# Fitting a minibinder to phosphopantetheine adenylyltransferase

This site on phosphopantetheine adenylyltransferase asks for two kinds of chemistry at once. A helical face presents greasy methionine, leucine and phenylalanine side chains, while nearby loops offer backbone groups, hydroxyls and charges that need partners once water is displaced. Here a 64-residue minibinder spans both.

Target sequence: MTPVLCPGSFDPITVGHIDIIRRARELFGNVLVGVGRNNQKQYLFGDQRIDLVREALDGMDGVDVAPIEGLLVDFCRDNGITTVIKGLRFGADFDFELQMAHMNRGLTGLETVLLPAAAEHVTLSSTILREVMKLGGDVDKYVPDNVARAIRVWRDTLHG

Starting binder: QRFDFSFFDGPEGEYIVRDFLELVDYLYLSDGAGDDDDPEYREMKRRFLETIREYFRYEREALQ

This is the structural model for those sequences.
């Protein structure tokens, strides 16, 4: 069985991510969720991200979680993956996404499937969520329970 | 189904392919499509589009 890949930074994983992963699993049967590392980016939840993702997805049959080490294309080849899922939110530049998908397929052979975010998630991003968190806002309704707890711990360390 | 990399001969072509693969990696591992609220994402998107322009310039020159 060849899984489709749902890649991301998941910093943190949100209910929007979970919805896309669930829908990918419904469409394709087996999903690998790849938790990536970008050399140019600092992650708010650091190495904790993979455990938070695994916990949030625990019990969802047909879904596995792994870290992505190195280039995405090499990871996919090594795991037999030929299809990558990207979620689309409001403000997405579709012409850009089409160009990226076209070039990636041409250079690497990977296919890209674009799934529109559900209406309730079309403005939800980890970037905005992290900014709201830093300003002291309550983000509990946008994240799974384990992430909500991790946010409370994070806030306690800021006050300690 | 891979592109023919032969028309990327020489150091300039190698940098274009390397930059493309690194940018694709960054963009696919971001917070889904369209994270335009992130200044780093916007900059990588700009670099990706520049890399595409360079790729098509080389492709045209190689085929002539």
């Amino acid at each position: 069985m060849t899984p489709v890949l749902c890649p991301g930074s998941f910093d943190p994983i949100t209910v929007g991510h979970i919805d896309i992963i669930r829908r990918a699993r419904e469409l394709f049967g087996n999903v690998l969720v790849g938790v990536g590392r970008n050399n140019q980016k600092q992650y708010l939840f650091g190495d904790q991200r993979i455990d938070l993702v695994r916990e949030a997805l625990d019990g969802m049959d047909g879904v596995d979680v792994a870290p992505i080490e190195g280039l995405l294309v090499d990871f996919c080849r090594d795991n037999g993956i030929t299809t990558v899922i990207k979620g689309l939110r409001f403000g997405a530049d579709f012409d850009f996404e089409l160009q990226m998908a076209h070039m990636n397929r041409g250079l690497t052979g990977l296919e890209t499937v674009l799934l529109p975010a559900a209406a309730e998630h079309v403005t939800l991003s980890s970037t905005i969520l992290r900014e709201v968190m830093k300003l002291g806002g309550d983000v509990d309704k946008y994240v799974p329970d384990n992430v909500a707890r991790a946010i409370r711990v994070w806030r306690d360390t800021l006050h300690g | 189904q891979r592109f023919d990399f032969s028309f990327f001969d020489g150091p300039e072509g190698e940098y274009i392919v390397r930059d493309f693969l690194e940018l694709v990696d960054y963009l696919y591992l971001s917070d889904g499509a369209g994270d335009d609220d992130d200044p780093e994402y916007r900059e990588m998107k700009r670099r990706f589009l520049e890399t595409i322009r360079e790729y098509f310039r080389y492709e045209r020159e190689a085929l002539q």

All the structures and binding effects below are computed predictions, with no measurement behind them. Each candidate is made from the best design so far, the incumbent, and compared with it.

At the start, binder helix 1 sets Y28 among target L72, V84, K86, M100 and T112. The following loop reaches target H17, R89 and S126 through binder D31. Helix 2 lies along target F96 to M103, and the N-terminal loop covers target L107.

## The loops and the end of helix 1

The first candidate is Y26F+D37E, and predicted binding is unchanged. Without its hydroxyl, binder residue 26 in helix 1 only grazes target N38, while the longer acid at loop position 37 reaches target I128. Binder D31 also adds a hydrogen bond to target S126. These small exchanges bring no net benefit, so the starting design stays.

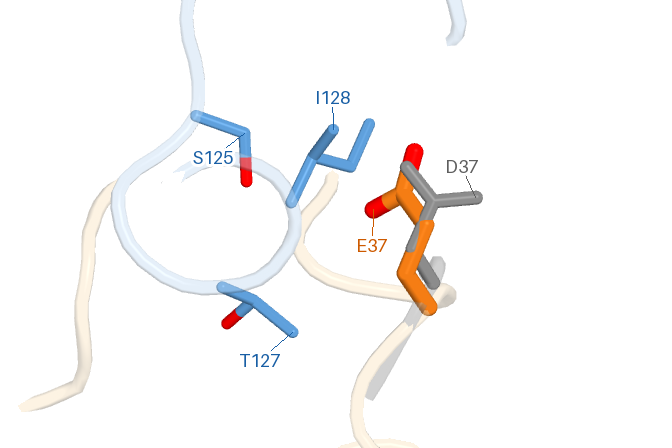
D37E near target S125, T127 and I128, with the old side chain in gray, the new one in orange and target residues in blue. Throughout, dashed lines are the polar contacts of just the one model drawn; a bond that most other predictions lack is treated as absent in the text.

F3D+L29I is predicted to be harmless, but is not kept. Binder F3 lies against target M103, G106 and L107 and shares a backbone hydrogen bond with G106; aspartate holds none of this. At the end of helix 1, I29 retains the backbone bond to target S9 and extends its contact to R37 and N38. A loss may be offset by a gain, or both may matter little.

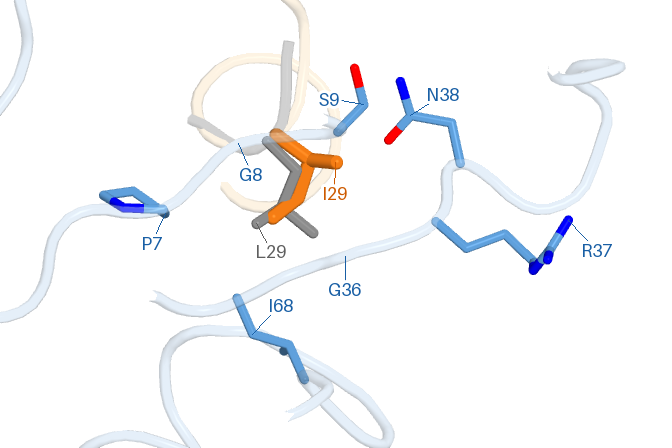
L29I beside target P7 to S9, G36 to N38 and I68.

With F5L+D37Y, the predicted effect is neutral. Leucine at binder position 5 touches target L107 as phenylalanine does, and Y37 finds no steady partner where aspartate only brushes target I128. The interface is much the same, and neither mutation is carried forward.

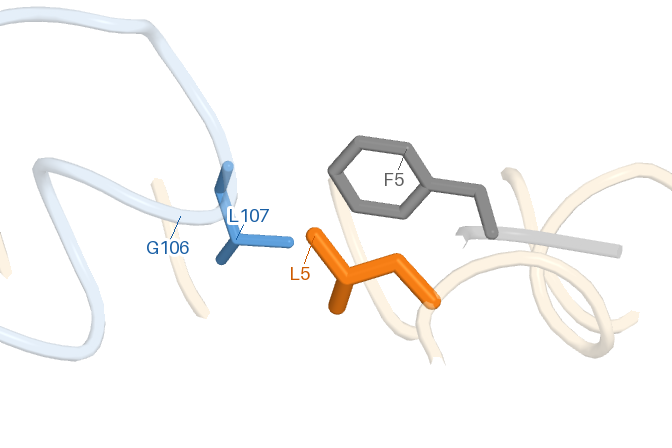
F5L near target G106 and L107, with the old binder laid onto the new pose.

## Helix 1 and the loop that follows

V24I+D25T is predicted to strengthen binding greatly. In helix 1, the larger I24 adds target M103 to the contact valine makes with N104. T25 keeps the aspartate's hydrogen bond to the backbone of target L72 and now rests against L72 as well as L71. Binder L21 also gains target L71, and binder L29 gains target P7 and I68.

A plausible reading is that isoleucine fills hydrophobic space while threonine removes a charge from beside two leucines, where shedding its water would be costly. Their shares cannot be separated, and both enter the new incumbent.

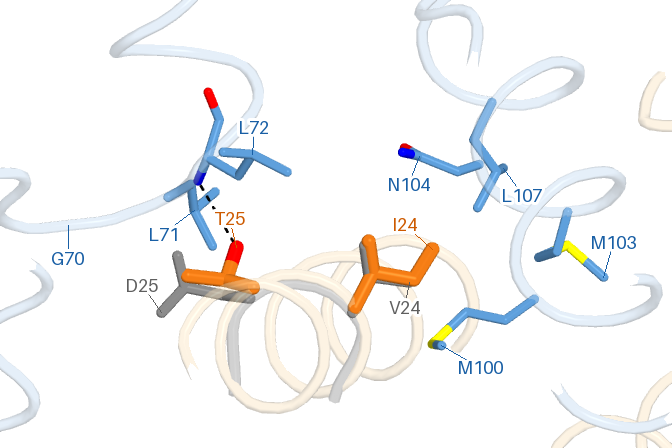
V24I and D25T among target L71, L72, M100, M103, N104 and L107.

E22D+Y26F leaves predicted binding where it is. Shortening the acid at binder position 22 largely withdraws it from target L71, while F26 settles against target N38, which the incumbent's tyrosine only skims. Y26F has now appeared in two neutral pairs, suggesting that the hydroxyl contributes little. The incumbent stands.

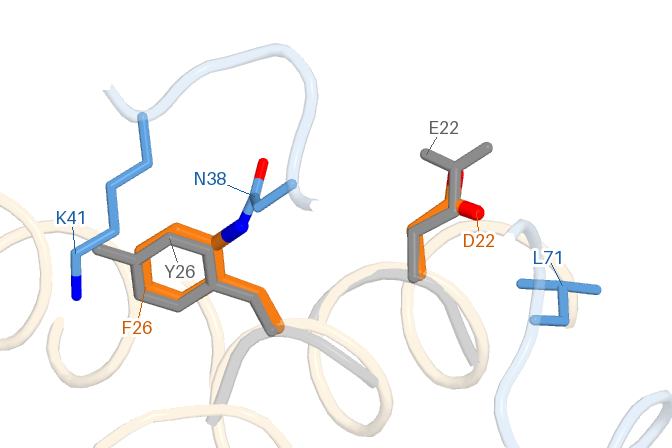
E22D and Y26F with target N38, K41 and L71.

For D31E+A33G, predicted binding is again unchanged. In the binder loop, E31 still hydrogen bonds to target H17 and S126, though the backbone bond to R89 is gone. Alanine 33 has only glancing contacts in this incumbent, and glycine makes a backbone hydrogen bond with target G87. The loop seems able to trade polar partners, and the pair is set aside.

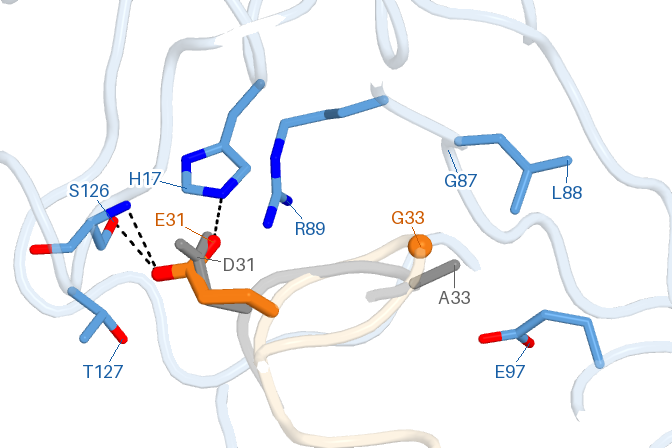
D31E and A33G near target H17, G87 to R89, E97, S126 and T127.

## The face around target M103 and the binder's N-terminus

F20L+I52R has a positive predicted effect. Leucine in helix 1 covers target M103 and L107 as the ring did. In helix 2, R52 preserves isoleucine's contacts with target Q99 and M103 and adds a hydrogen bond to Q99, while binder F56 comes against M103. Arginine may suit this mixed surface, with its aliphatic stem beside methionine and its tip at the amide, but neither mutation is tested alone. Both are carried forward.

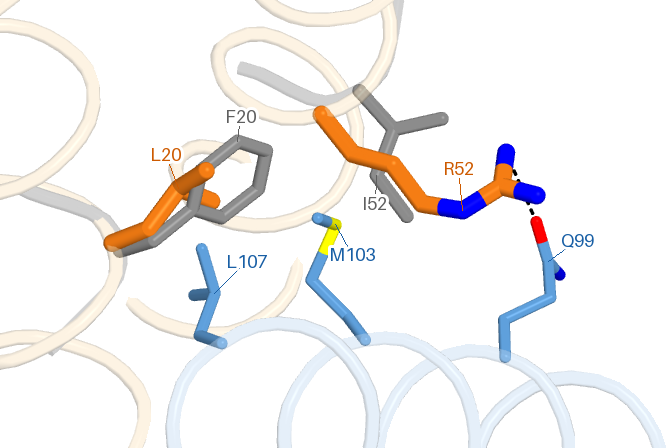
F20L and I52R against target Q99, M103 and L107.

L20M+F48N is predicted to weaken binding severely, and is rejected. No reliable bound arrangement emerges, so there are no new contacts to inspect. In the incumbent, binder L20 touches target M103 and L107, and F48 in helix 2 spans target F96, Q99, M100 and M103. Replacing that broad ring with a small polar amide is the likelier cause, since leucine to methionine is chemically mild, although L20M cannot be cleared.

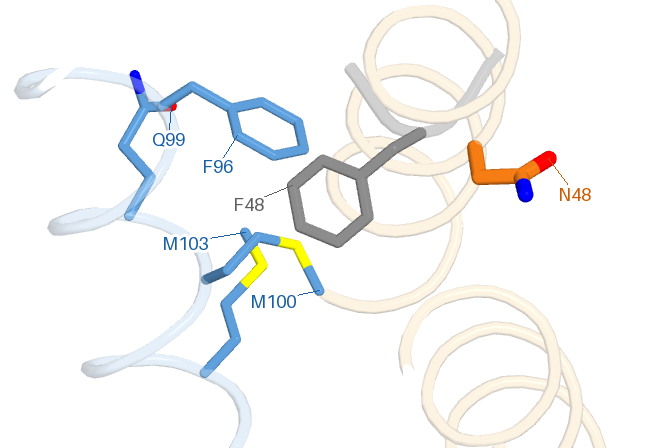
F48N with target F96, Q99, M100 and M103.

Q1G makes no difference to predicted binding. Neither glutamine nor glycine at the binder's N-terminal tip holds a lasting contact with the target. Binder Y55 picks up target L107 elsewhere, without evident benefit, and Q1 stays.

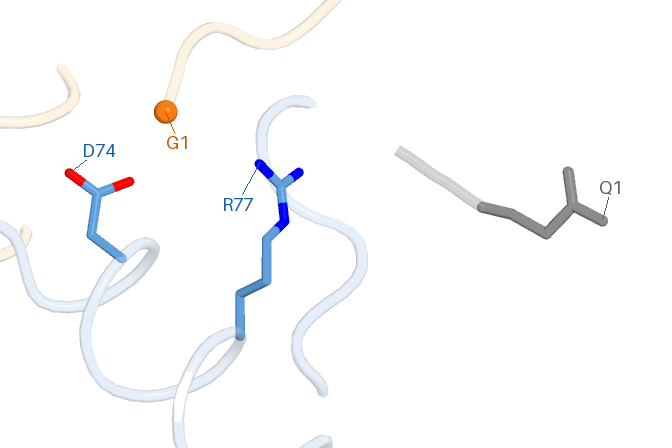
Q1G with target D74 and R77, the old binder laid onto the new pose.

## The pocket at target T112 and neighbouring surfaces

With Y28Q+R52E, predicted binding is reduced. Binder Y28 fits among target L72, V84, K86 and M100 while hydrogen bonding to N104 and T112. Glutamine reaches only L72 and K86, forming a hydrogen bond to the lysine. Binder E52 still bonds to target Q99 and touches M103, and binder A33 loses its backbone bond to target G87.

The less well filled pocket looks like the main cost, since tyrosine supplies both a flat nonpolar surface and a polar tip. The charge reversal at 52 may contribute too, and neither mutation is kept.

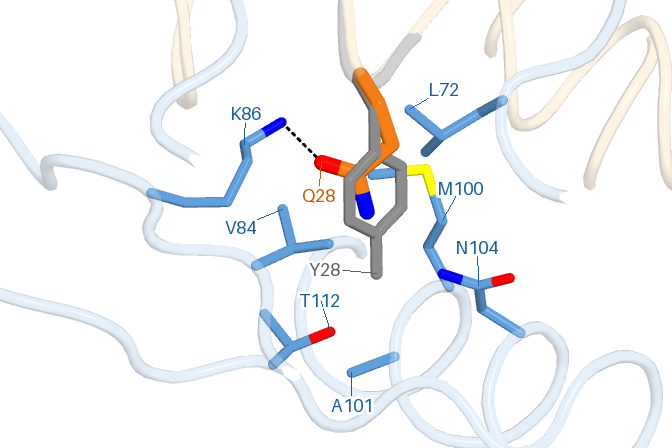
Y28Q among target L72, V84, K86, M100, N104 and T112.

D37Y, now on its own, is predicted to be harmless. Either side chain at this binder loop position leans on target I128. Nearby, binder A33 gives up target G87 and L88 for A92. Position 37 apparently needs no negative charge and gains nothing from a ring, so the aspartate remains.

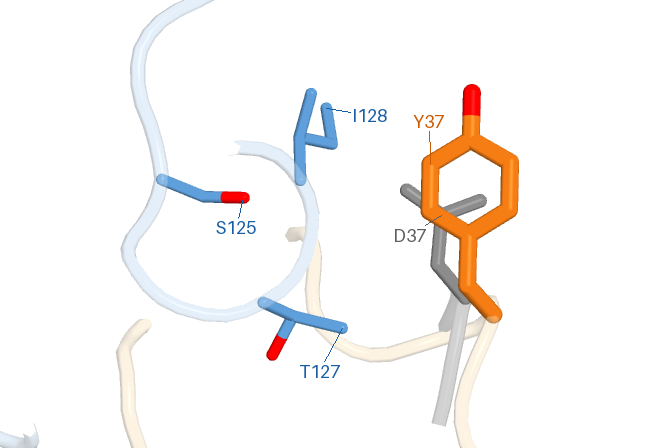
D37Y beside target S125, T127 and I128.

The predicted effect of L29F+D37E is neutral. Binder F29 keeps the backbone bond to target S9 and adds P7 and G8 to leucine's contacts with G36 and I68. Meanwhile E37 leaves target I128, and binder A33 loses target G87, L88 and E97. Leucine, isoleucine and phenylalanine all support the S9 bond, as one might expect of a main-chain interaction. The incumbent is retained.

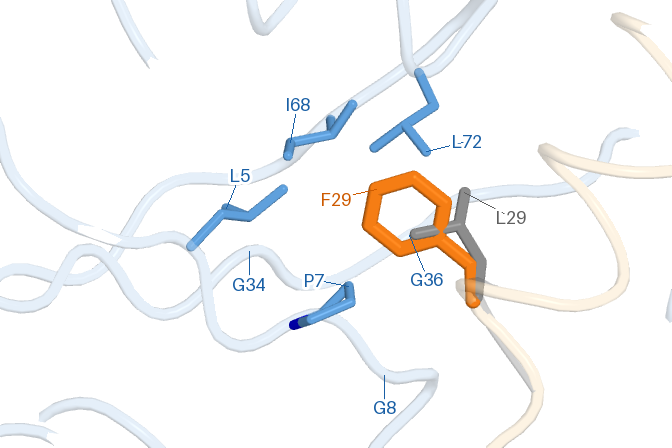
L29F near target P7, G8, G36, I68 and L72.

## Around target L107 and L71

F5L alone is predicted to be helpful, and joins the incumbent. The leucine itself has less contact with target L107 than the phenylalanine, but its neighbours gain: binder R2 hydrogen bonds to the L107 backbone, and binder F3 meets target H102 and M103. The smaller side chain may let the N-terminal loop settle closer. The same mutation is neutral when paired with D37Y in the starting design, so its benefit seems to depend on the rest of the sequence.

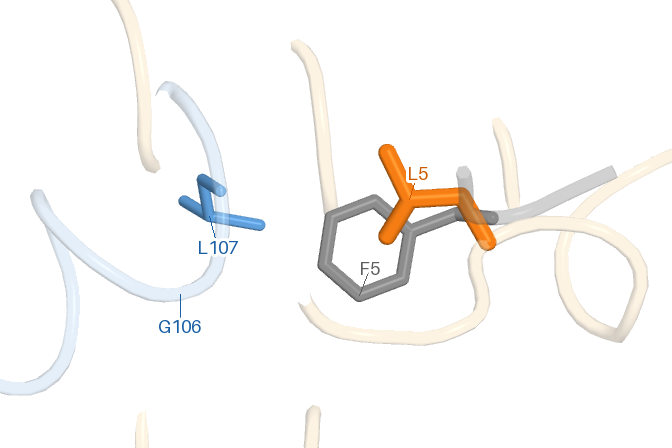
F5L beside target G106 and L107.

T25Y neither improves nor reduces predicted binding. The tyrosine in helix 1 still lies against target L71 and L72, reaches I68, and hydrogen bonds to the backbone of R37 in place of L72. Binder L29 loses target I68 as the ring arrives. Two uncharged hydroxyl-bearing residues of very different size thus serve about equally, and T25 stays.

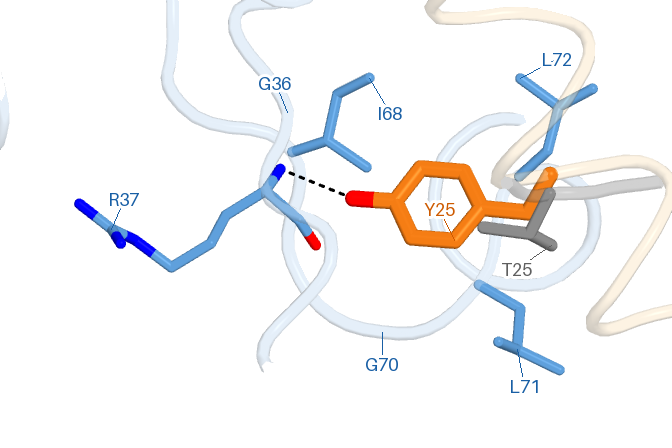
T25Y among target G36, R37, I68 and G70 to L72.

## Helix 2 and the binder loops

L49Q+R52V is predicted to leave binding unchanged. Binder Q49 touches target F96 as leucine does, while V52 holds target M103 but loses Q99, hydrogen bond included. This cautions against crediting that bond for the gain from F20L+I52R. Contact with M103 is what every residue tried at 52 shares. The pair is not adopted.

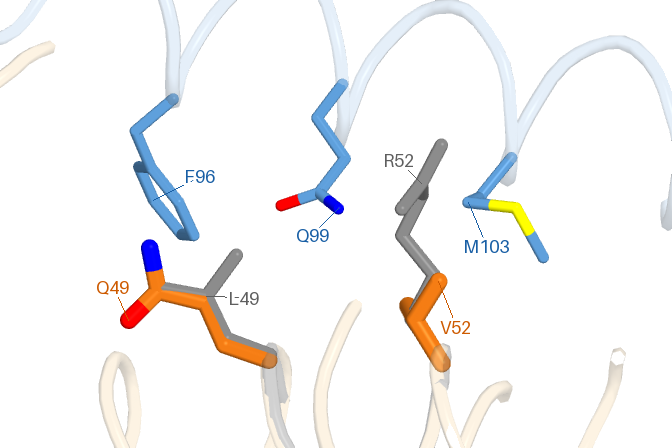
L49Q and R52V facing target F96, Q99 and M103.

For D9A, the predicted effect is nil. This binder loop position has no steady target contact before or after, so removing its charge presumably does little at the interface. D9 is retained.

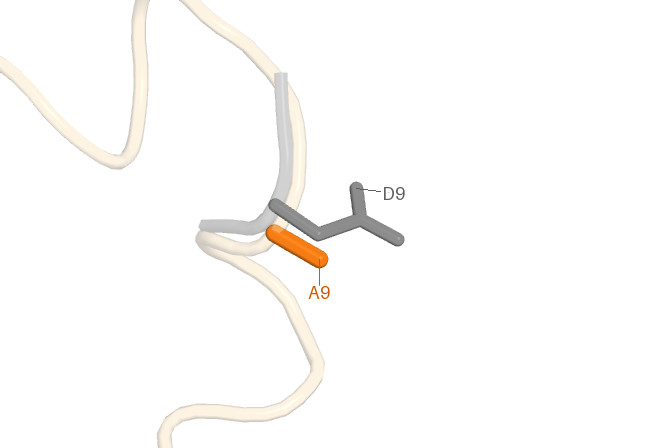
D9A, with no target residue close enough to be drawn.

A33I is predicted to be harmless. Alanine in this binder loop shares a backbone hydrogen bond with target G87 and touches L88 and E97. Isoleucine loses that bond and E97 but lies against target H17, G87, L88 and R89. Added packing may compensate for the bond, and the incumbent keeps A33.

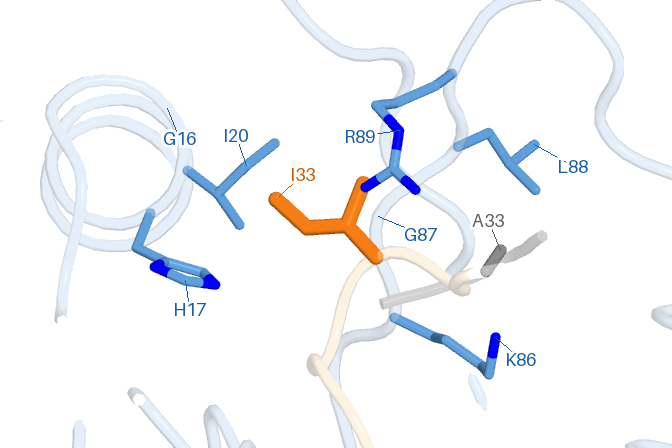
A33I near target H17 and K86 to R89.

## What this target wants from a binder

The best design of the series carries F5L+F20L+V24I+D25T+I52R. Its predicted binding is greatly improved over the start, and its interface is modelled with confidence.

Best design: QRFDLSFFDGPEGEYIVRDLLELITYLYLSDGAGDDDDPEYREMKRRFLETRREYFRYEREALQ

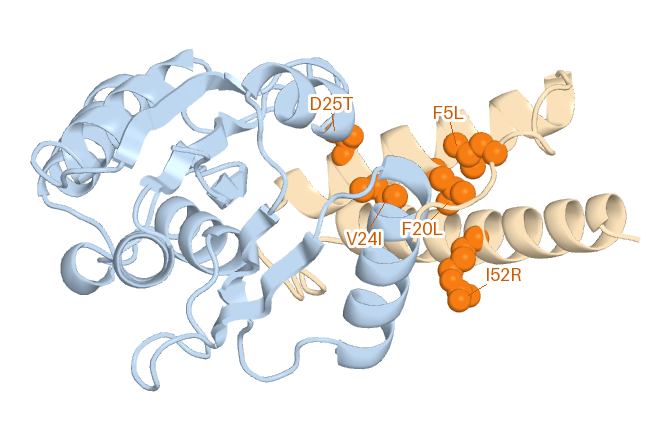
The whole final complex, with the target in pale blue, the binder in pale orange and side chains that differ from the start as orange spheres.

The predictions favor hydrophobic cover for the target helix from F96 to L107. On the binder, that means a broad ring at 48, supported by leucine at 20 and isoleucine at 24. They also favor tyrosine at 28, filling its pocket while hydrogen bonding to target N104 and T112. Smaller polar replacements at 28 and 48 are best avoided, though both warnings come from paired mutations.

Beside target L71 and L72, an uncharged residue at binder position 25 that can both pack and hydrogen bond appears preferable to aspartate. Position 52 can be arginine or valine, each touching target M103, and leucine is favored at 5 once the other mutations are present.

On the polar side, the modelled interface uses the backbone of binder residue 29 at target S9 and an acid at 31 for target H17 and S126. Extra bulk at binder positions 29, 33 or 37 brings no predicted gain in the variants tried, and neither do the mutations at 1 and 9, which make no steady contact with the target.